# Mutational analysis of a minibinder against TrmO

The target was the tRNA (N6-threonylcarbamoyladenosine(37)-N6)-methyltransferase TrmO.

Target sequence: MTSELPSMTLKAIGIVRNGIKQALPARSDWEKIVSDIVINSTLTEALDGLEKFSHIIILYWMHGVAATGQVPTKVHPRGEQKLPAVGLFATRSPNRPNPVGKATVRLLQCQGNILKVEGLDAIDGTPVIDIKPYIPGYDSVTNAEIPRWMTNLLAEHY

Starting binder sequence: SRRARRLYRRYLRELRRIARKNLRAARRARTAAEIDAVYDRFVQDAADAYERYLRALGVYSSFWAGLGFPIDPIVEEFFDELEELLEELE

Computed backbone of the complex, before any changes:
């Protein structure tokens, strides 16, 4: 591609506070981790009504990964060893051109500009890009299919 | 950043060590099944090394960090060498 793709500029709307500064053991129970998301106080009113949703979607920036400059285009999945390499976008590997993380989390409390959530897989100080309500009729797909290599990976970890 | 580059270089050194160790094992293999076992060990060790690198960069979720590892020239060379050794056996 010889033409230029547009550049984008994002500003964080908030920041993760949970005291988890460094990597946790591999089999940590992340689904139970409680985090605060401190939203820019100028956006407090934008949270009105969010408390009525039991779950929300957090889009966050994995800033440590973004600093590497080394982005693969293909990944060899763990597990079944004769699986072919897959394209990066067929994975949810964190090391990607724009390392945006996505988590669907339980909203425990919304108080002022602070959201208390459960299940966020981000370390302390992680910038938050955006928040959306989780809407099952829109966000979920029943009977979705995935390749066998992904099913195998999920079975080994869950 | 300087830290991120240092961590990436550490990962590459570890990956190179893993490849050399497993290639030595593959050169001693006498059957195709033994080559397959070496392939399996390399894939596991490479994925573990990459996971350690991503976790050092602050990636929290071990599932997504442990998904696999990128195709790097070191990995390509290793797979090519295994293929040659397998062909030499039959």
């Amino acid at each position: 591609m010889t033409s230029e793709l547009p550049s984008m500029t994002l500003k964080a709307i908030g920041i993760v506070r949970n005291g988890i500064k460094q990597a946790l053991p591999a089999r940590s129970d992340w689904e139970k981790i409680v985090s605060d998301i401190v939203i820019n106080s100028t956006l407090t009113e934008a949270l009105d009504g969010l408390e009525k949703f039991s779950h929300i979607i957090i889009l966050y920036w994995m800033h440590g990964v973004a600093a590497t400059g080394q982005v693969p285009t293909k990944v060899h999945p763990r597990g079944e060893q004769k699986l072919p390499a897959v394209g990066l976008f067929a994975t949810r590997s964190p090391n990607r051109p724009n390392p945006v993380g996505k988590a669907t989390v339980r909203l425990l409390q919304c108080q002022g500009n602070i959201l208390k959530v459960e299940g966020l897989d981000a370390i302390d100080g992680t910038p938050v890009i955006d928040i959306k309500p989780y809407i099952p009729g829109y966000d979920s797909v029943t009977n979705a299919e995935i390749p066998r290599w992904m099913t195998n990976l999920l079975a080994e970890h869950y | 950043s300087r830290r991120a580059r240092r961590l990436y270089r550490r990962y590459l050194r570890e990956l190179r060590r893993i490849a050399r160790k497993n290639l030595r094992a593959a050169r001693r293999a006498r059957t195709a099944a033994e080559i397959d076992a070496v392939y399996d060990r390399f894939v596991q060790d490479a994925a573990d090394a990459y996971e350690r690198y991503l976790r050092a960069l602050g990636v929290y979720s071990s599932f997504w960090a442990g998904l696999g590892f990128p195709i790097d020239p070191i990995v390509e060379e290793f797979f090519d060498e295994l293929e040659e050794l397998l062909e030499e056996l039959e």

All structures and binding effects described here came from computation rather than measurement.

## 1. D36Q+R55L+S62I

Model output for D36Q+R55L+S62I indicated greatly impaired binding relative to the starting design. In binder helix 2, D36 had formed a salt bridge with target K82, and R55 had hydrogen-bonded to the backbone of target L24. Binder loop residue S62 had rested against target A26 and W30. The mutant could not be placed reliably, and no single mutation could be blamed.

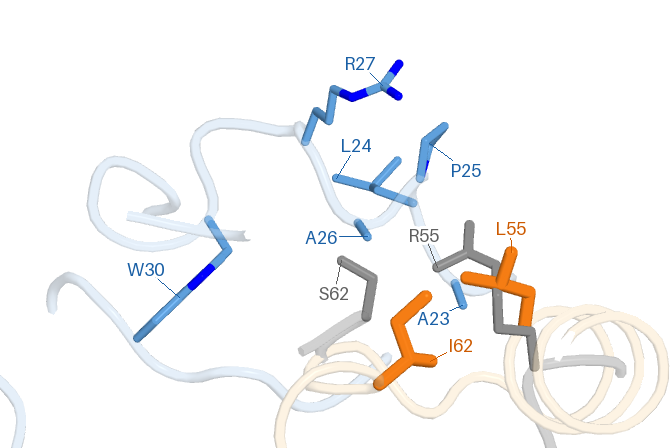
S62I and R55L beside target A23, L24, A26 and W30, with old side chains gray, new ones orange and target residues blue. In every panel, a dashed line is a polar contact in that particular model; some don't hold up in repeat predictions, and the text doesn't count them.

## 2. G68F

The model suggested that G68F left affinity higher than before. The glycine, in the binder's strand, had only grazed the target, whereas phenylalanine lay against target V75, P77, T91, S93, W149 and L153. Filling this largely nonpolar pocket probably outweighed the contacts lost elsewhere, including those of the binder's N-terminus with target A67 and T68. This mutant became the current lead.

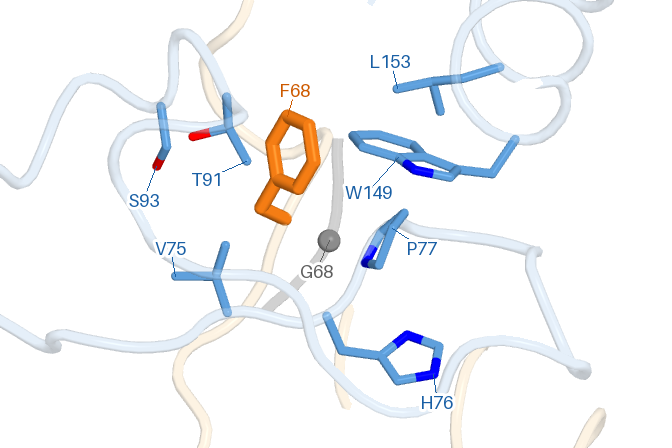
G68F among target V75, P77, T91, S93, W149 and L153.

## 3. F63E+G66Y+F69I

The predicted effect of F63E+G66Y+F69I on binding, judged against the current lead, was a large reduction. In the binder loop, F63 had contacted target L154, H157 and Y158, and the G66 backbone had bonded to target R78. Binder F69 had paired with target H76. A charge replacing a packed ring could have been costly, but no dependable complex emerged and the mutations' effects were inseparable.

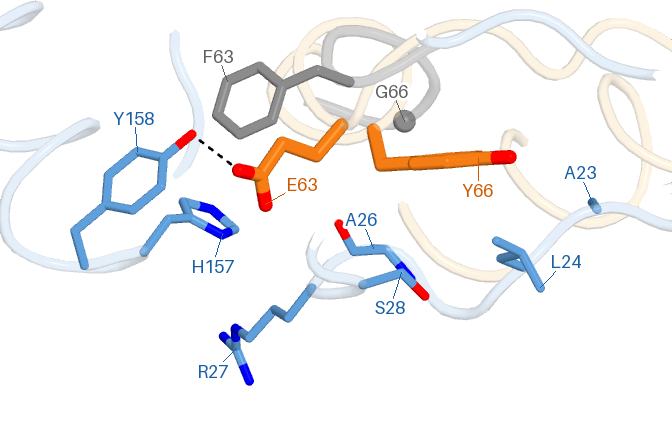
F63E and G66Y near target A26, R27, H157 and Y158.

## 4. G66V+F69H+I71V

In brief, the prediction for G66V+F69H+I71V was much worse binding. The original residues had made backbone hydrogen bonds to target R78, H76 and K74, respectively. Such bonds need no particular side chain, but side chains influence the backbone's shape and may have disturbed the pairing. Without a credible bound structure, this remained conjecture.

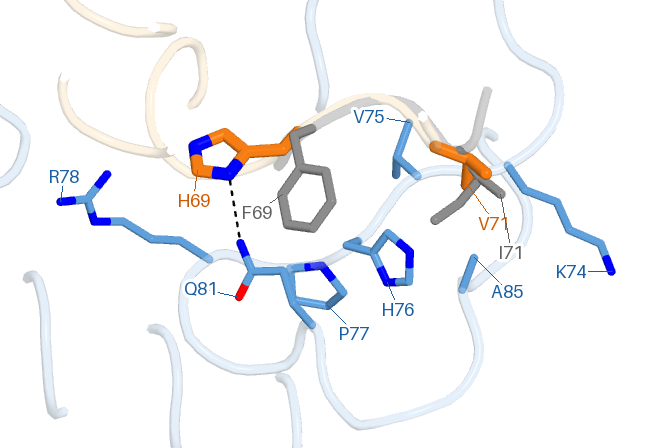
I71V and F69H alongside target K74, V75, H76 and A85.

## 5. W64K

For W64K, the model returned severely impaired binding. The tryptophan, in the binder loop, had lain against target R92, M150 and L154. Lysine lacks its broad ring and would bring positive charge toward that arginine, either of which might explain why no reliable placement was found.

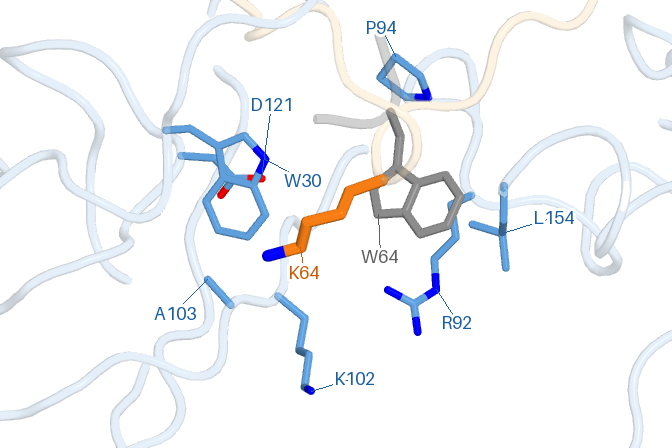
W64K with target R92, P94, D121 and L154.

## 6. D48A

According to the model, D48A left affinity far lower than that of the current lead. The aspartate, on binder helix 2, had formed a salt bridge with target R78, which alanine cannot do. Although the mutant's binding mode was unresolved, the result implied that this charge pair was important.

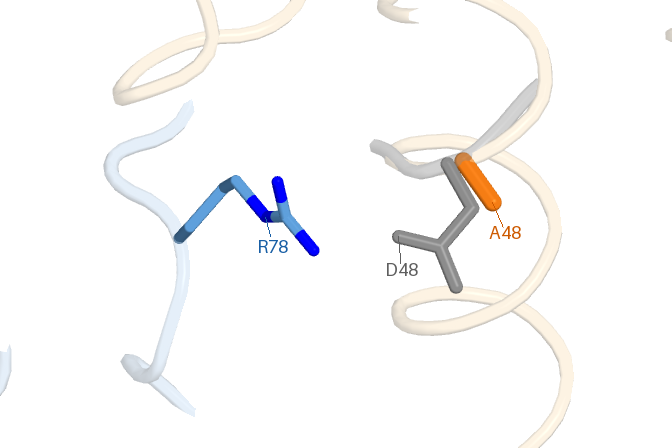
D48A opposite target R78.

## 7. W64I

The computed effect of W64I was a steep reduction in binding. Isoleucine kept this binder loop position hydrophobic, yet gave no trustworthy complex. Taken with W64K, this suggested that contact with target R92, M150 and L154 depended on tryptophan's size and flat shape.

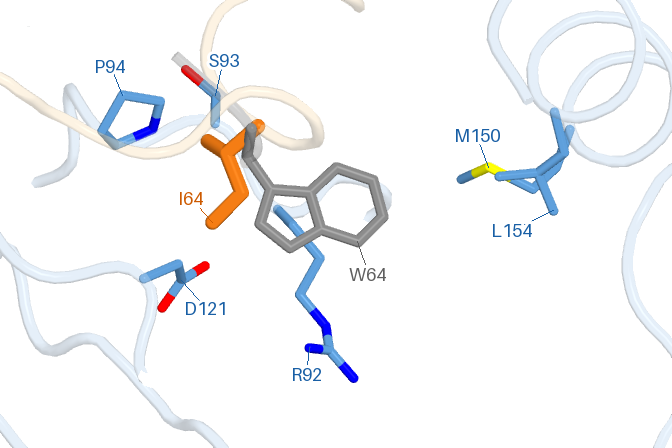
W64I near target R92, P94, M150 and L154.

## 8. A4D+S61G+I71L

In a word, the prediction for A4D+S61G+I71L was neutral. Binder position 4 remained peripheral, and S61G loosened a contact with target I123. Leucine at binder position 71 preserved the backbone bond to target K74 and packing against target K74 and A85, but not against V75 and H76. These losses appeared tolerable together, and the mutations were not carried forward.

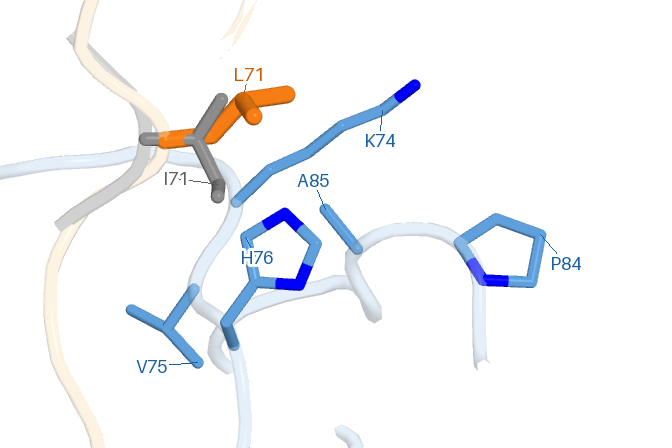
I71L beside target K74, V75, H76 and A85.

## 9. Y39F

Model output for Y39F showed impaired binding. On binder helix 2, the tyrosine had hydrogen-bonded to target H76 and to the backbone of target Q81. Phenylalanine made neither bond and settled against target K82. Because the residues differ only by a hydroxyl, the missing polar contacts were the likely cause.

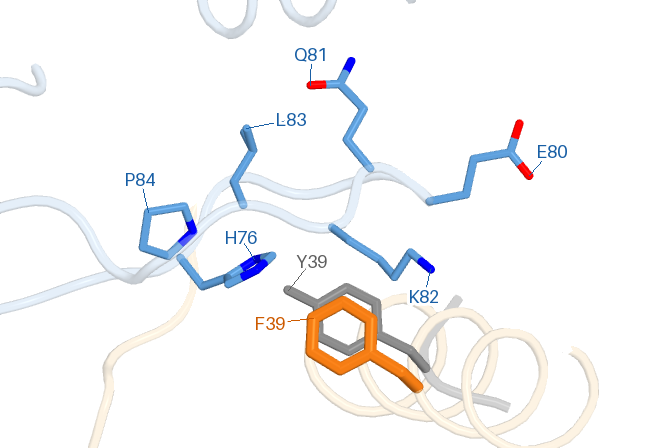
Y39F with target H76, Q81 and K82.

## 10. A4R+R5S+G66M

The model suggested that A4R+R5S+G66M lowered affinity. In binder helix 1, the new arginine merely brushed the target, while R5S gave up packing against target T68. Methionine at binder position 66 reached target A26 but lacked glycine's backbone bond to target R78. That exchange may have been unfavorable, although it was not tested alone.

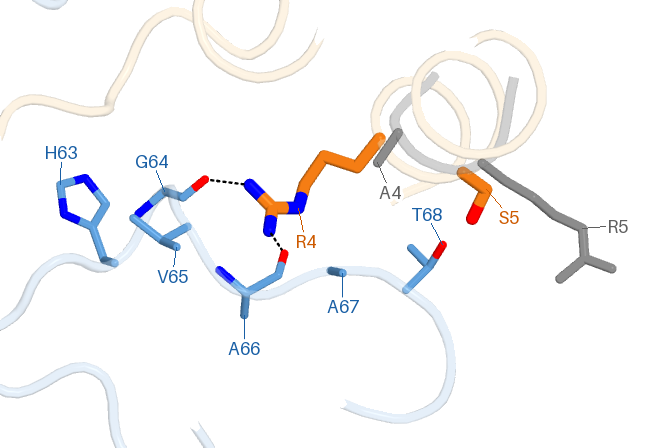
A4R and R5S near target H63 through T68.

## 11. F69S

Judged against the current lead, the modelled effect of F69S was a large reduction in binding. In the binder strand, F69 had both packed against target H76 and paired with its backbone. No convincing complex was obtained with serine, suggesting that a small polar side chain could not support this arrangement.

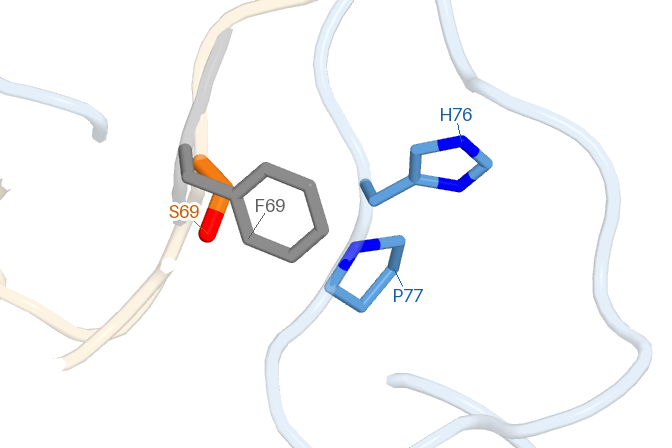
F69S beside target H76 and P77.

## 12. F69I

Put briefly, predicted binding for F69I was far worse. Isoleucine offered more nonpolar bulk than serine, but the binder again had no dependable position on the target. The contact with target H76 therefore seemed to call for phenylalanine's flat ring. This mutation alone might also have accounted for the outcome of mutant 3.

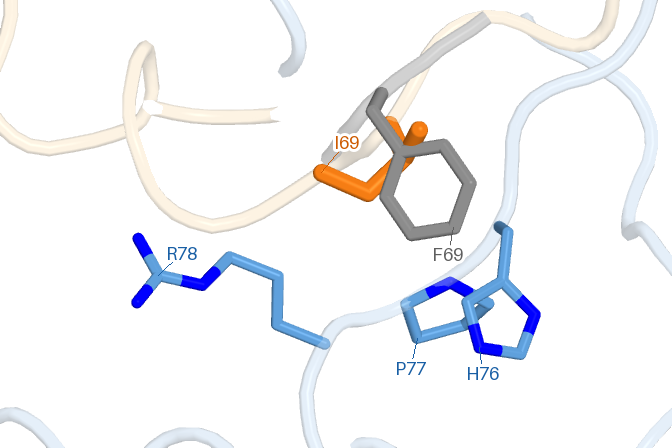
F69I beside target H76, P77 and R78.

## 13. I71H

For I71H, the model returned improved binding. Histidine, just beyond the binder strand, retained the backbone bond to target K74 and packing against target K74, H76 and A85, while adding a hydrogen bond to H76. That bond plausibly supplied the gain, since neither isoleucine nor leucine had made it. Contacts around target H76 also shifted: binder Y39 lost its hydrogen bond, and binder V75 packed there as binder V43 ceased to. I71H joined G68F in the current lead.

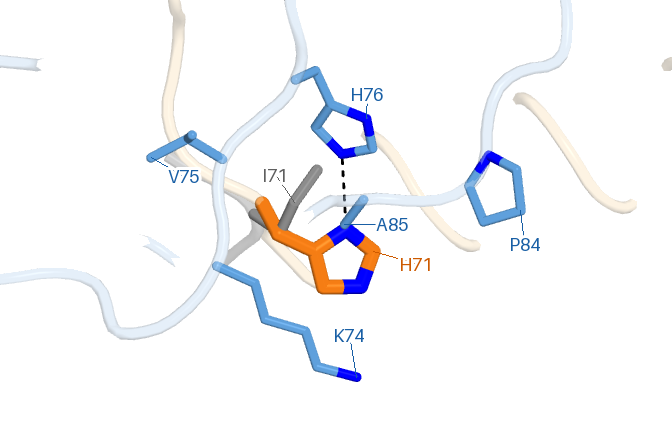
I71H with target K74, V75, H76 and A85.

## 14. Q44E

The model indicated that Q44E raised affinity. Glutamine on binder helix 2 had scarcely reached target R78, whereas the similarly sized glutamate lay against it and formed a salt bridge. Consistent with D48A, this arginine appeared to favor acidic neighbors. The mutation was added to the current lead.

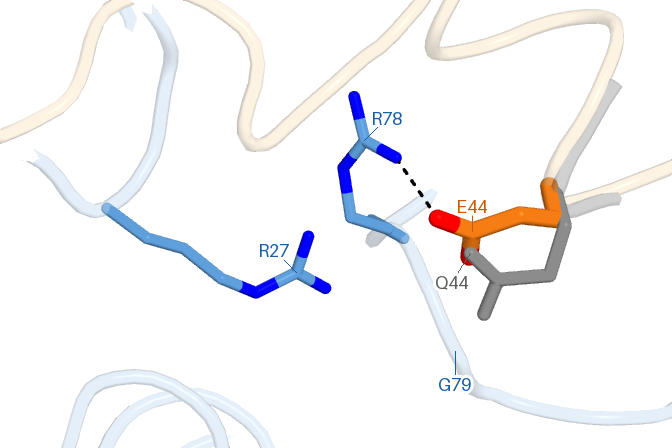
Q44E near target R27, R78 and G79.

## 15. Y8R+Y60A+D72T

The predicted effect of Y8R+Y60A+D72T on binding was an improvement. Binder position 8 still contacted target Q70, and binder position 72 made no persistent contact in either form. The clearest change was in the binder loop, where Y60 had leaned on target V65 and P94, but A60 met target M62 and formed a backbone hydrogen bond with target I123. The smaller residue may have let the loop approach more closely, although its contribution was not isolated. All three mutations entered the current lead.

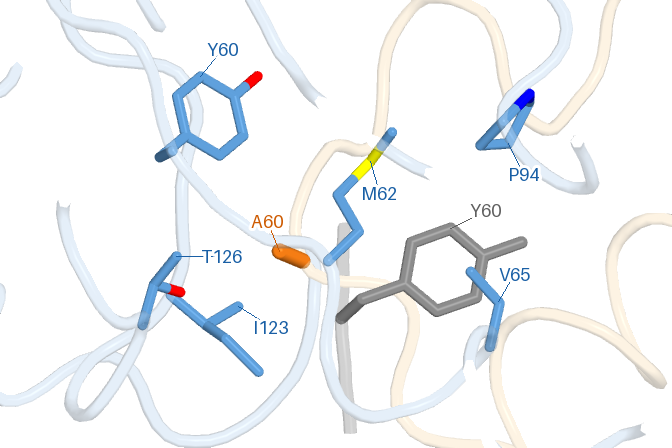
Binder Y60A among target M62, V65, P94 and I123.

## 16. W64K in the updated lead

In a word, the prediction for W64K in this background was worse. This time a complex could be modelled, in which lysine formed a salt bridge with target D121 but lost tryptophan's packing against target R92 and P94. The new charge pair apparently did not compensate for the missing ring.

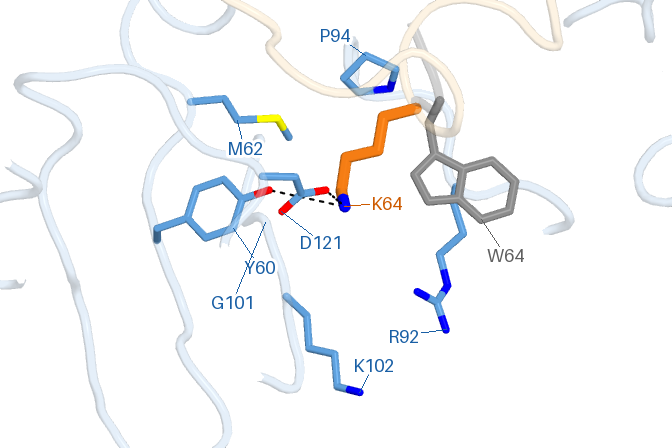
W64K with target R92, P94, K102 and D121.

## 17. F69V

Model output for F69V pointed to greatly impaired binding. Valine kept the backbone hydrogen bond to target H76 but no longer packed against it, and binder D36 and V43 lost contact with target Q81 and R78, respectively. Together with F69S and F69I, this suggested that backbone pairing was insufficient without the phenyl ring.

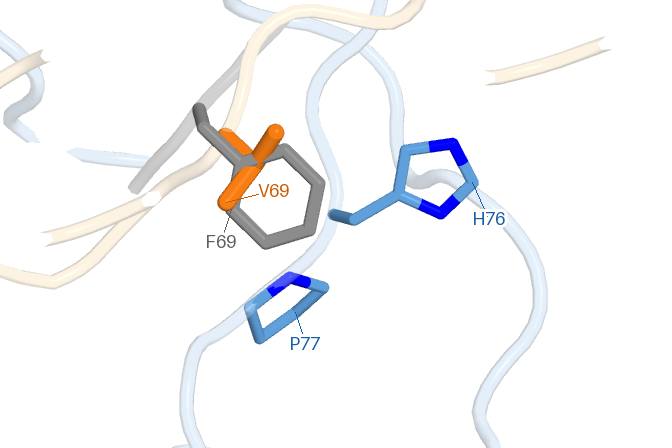
F69V beside target H76 and P77.

## 18. S61R

The model suggested that S61R left affinity lower than before. In the current lead, this loop serine had hydrogen-bonded to target D121. Arginine instead lay against target L24 and A26, with a backbone bond to target W30, and the salt bridge between binder E51 and target R78 disappeared. Since glycine had been tolerated in mutant 8, albeit in an earlier background, added bulk or charge may have mattered as much as the lost hydroxyl.

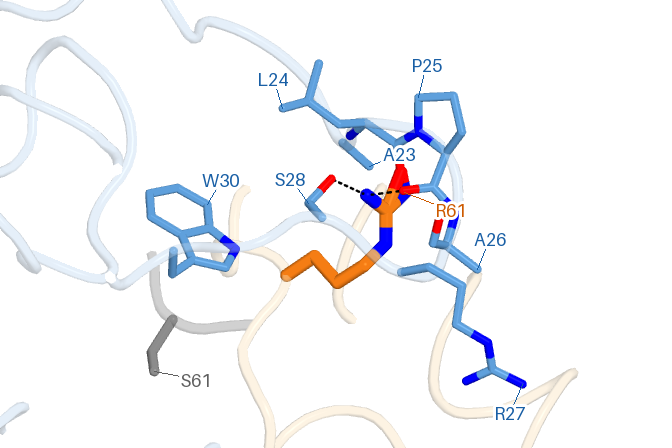
S61R near target L24, A26 and W30, with the old binder laid onto the new pose.

## The best design and what the predictions favored

The best design was mutant 15, which carried Y8R+Q44E+Y60A+G68F+I71H+D72T. It was predicted to bind far better than the starting design, with a confidently modelled interface.

Final binder sequence: SRRARRLRRRYLRELRRIARKNLRAARRARTAAEIDAVYDRFVEDAADAYERYLRALGVASSFWAGLFFPHTPIVEEFFDELEELLEELE

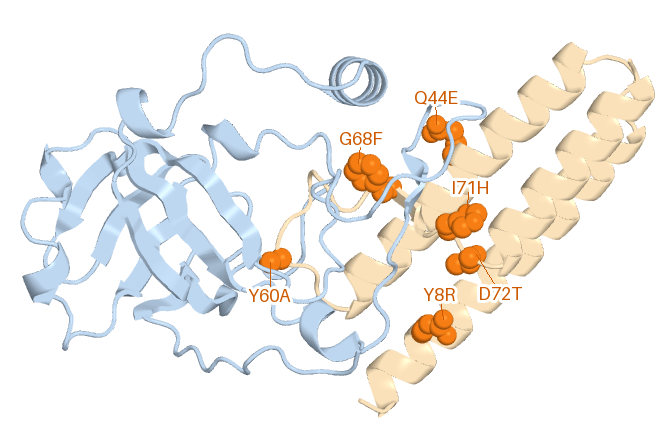
The final complex, with the target pale blue, the binder pale orange and side chains that differ from the start as orange spheres.

The predictions favored a binder segment whose backbone paired with target K74, H76 and R78, supported by ring-bearing side chains. Binder F68 filled the pocket lined by target V75, P77, W149 and L153, binder F69 covered target H76, and binder H71 hydrogen-bonded to that same histidine. On binder helix 2, they favored acids at positions 44 and 48, facing target R78 alongside binder E51, and tyrosine over phenylalanine at 39, though that comparison preceded I71H. In the binder loop, they favored tryptophan at 64 and a small residue at 61. Support for alanine at 60, phenylalanine at 63 and glycine at 66 came only from combined mutations.

The binder changes to avoid, according to the predictions, were aliphatic or small polar residues at 69, lysine or isoleucine at 64, arginine at 61 and removal of the acid at 48. Hydrophobicity alone did not appear to replace a well-fitted ring, and an added salt bridge was predicted to help at 44, where packing was also gained, but not at 64, where it was sacrificed.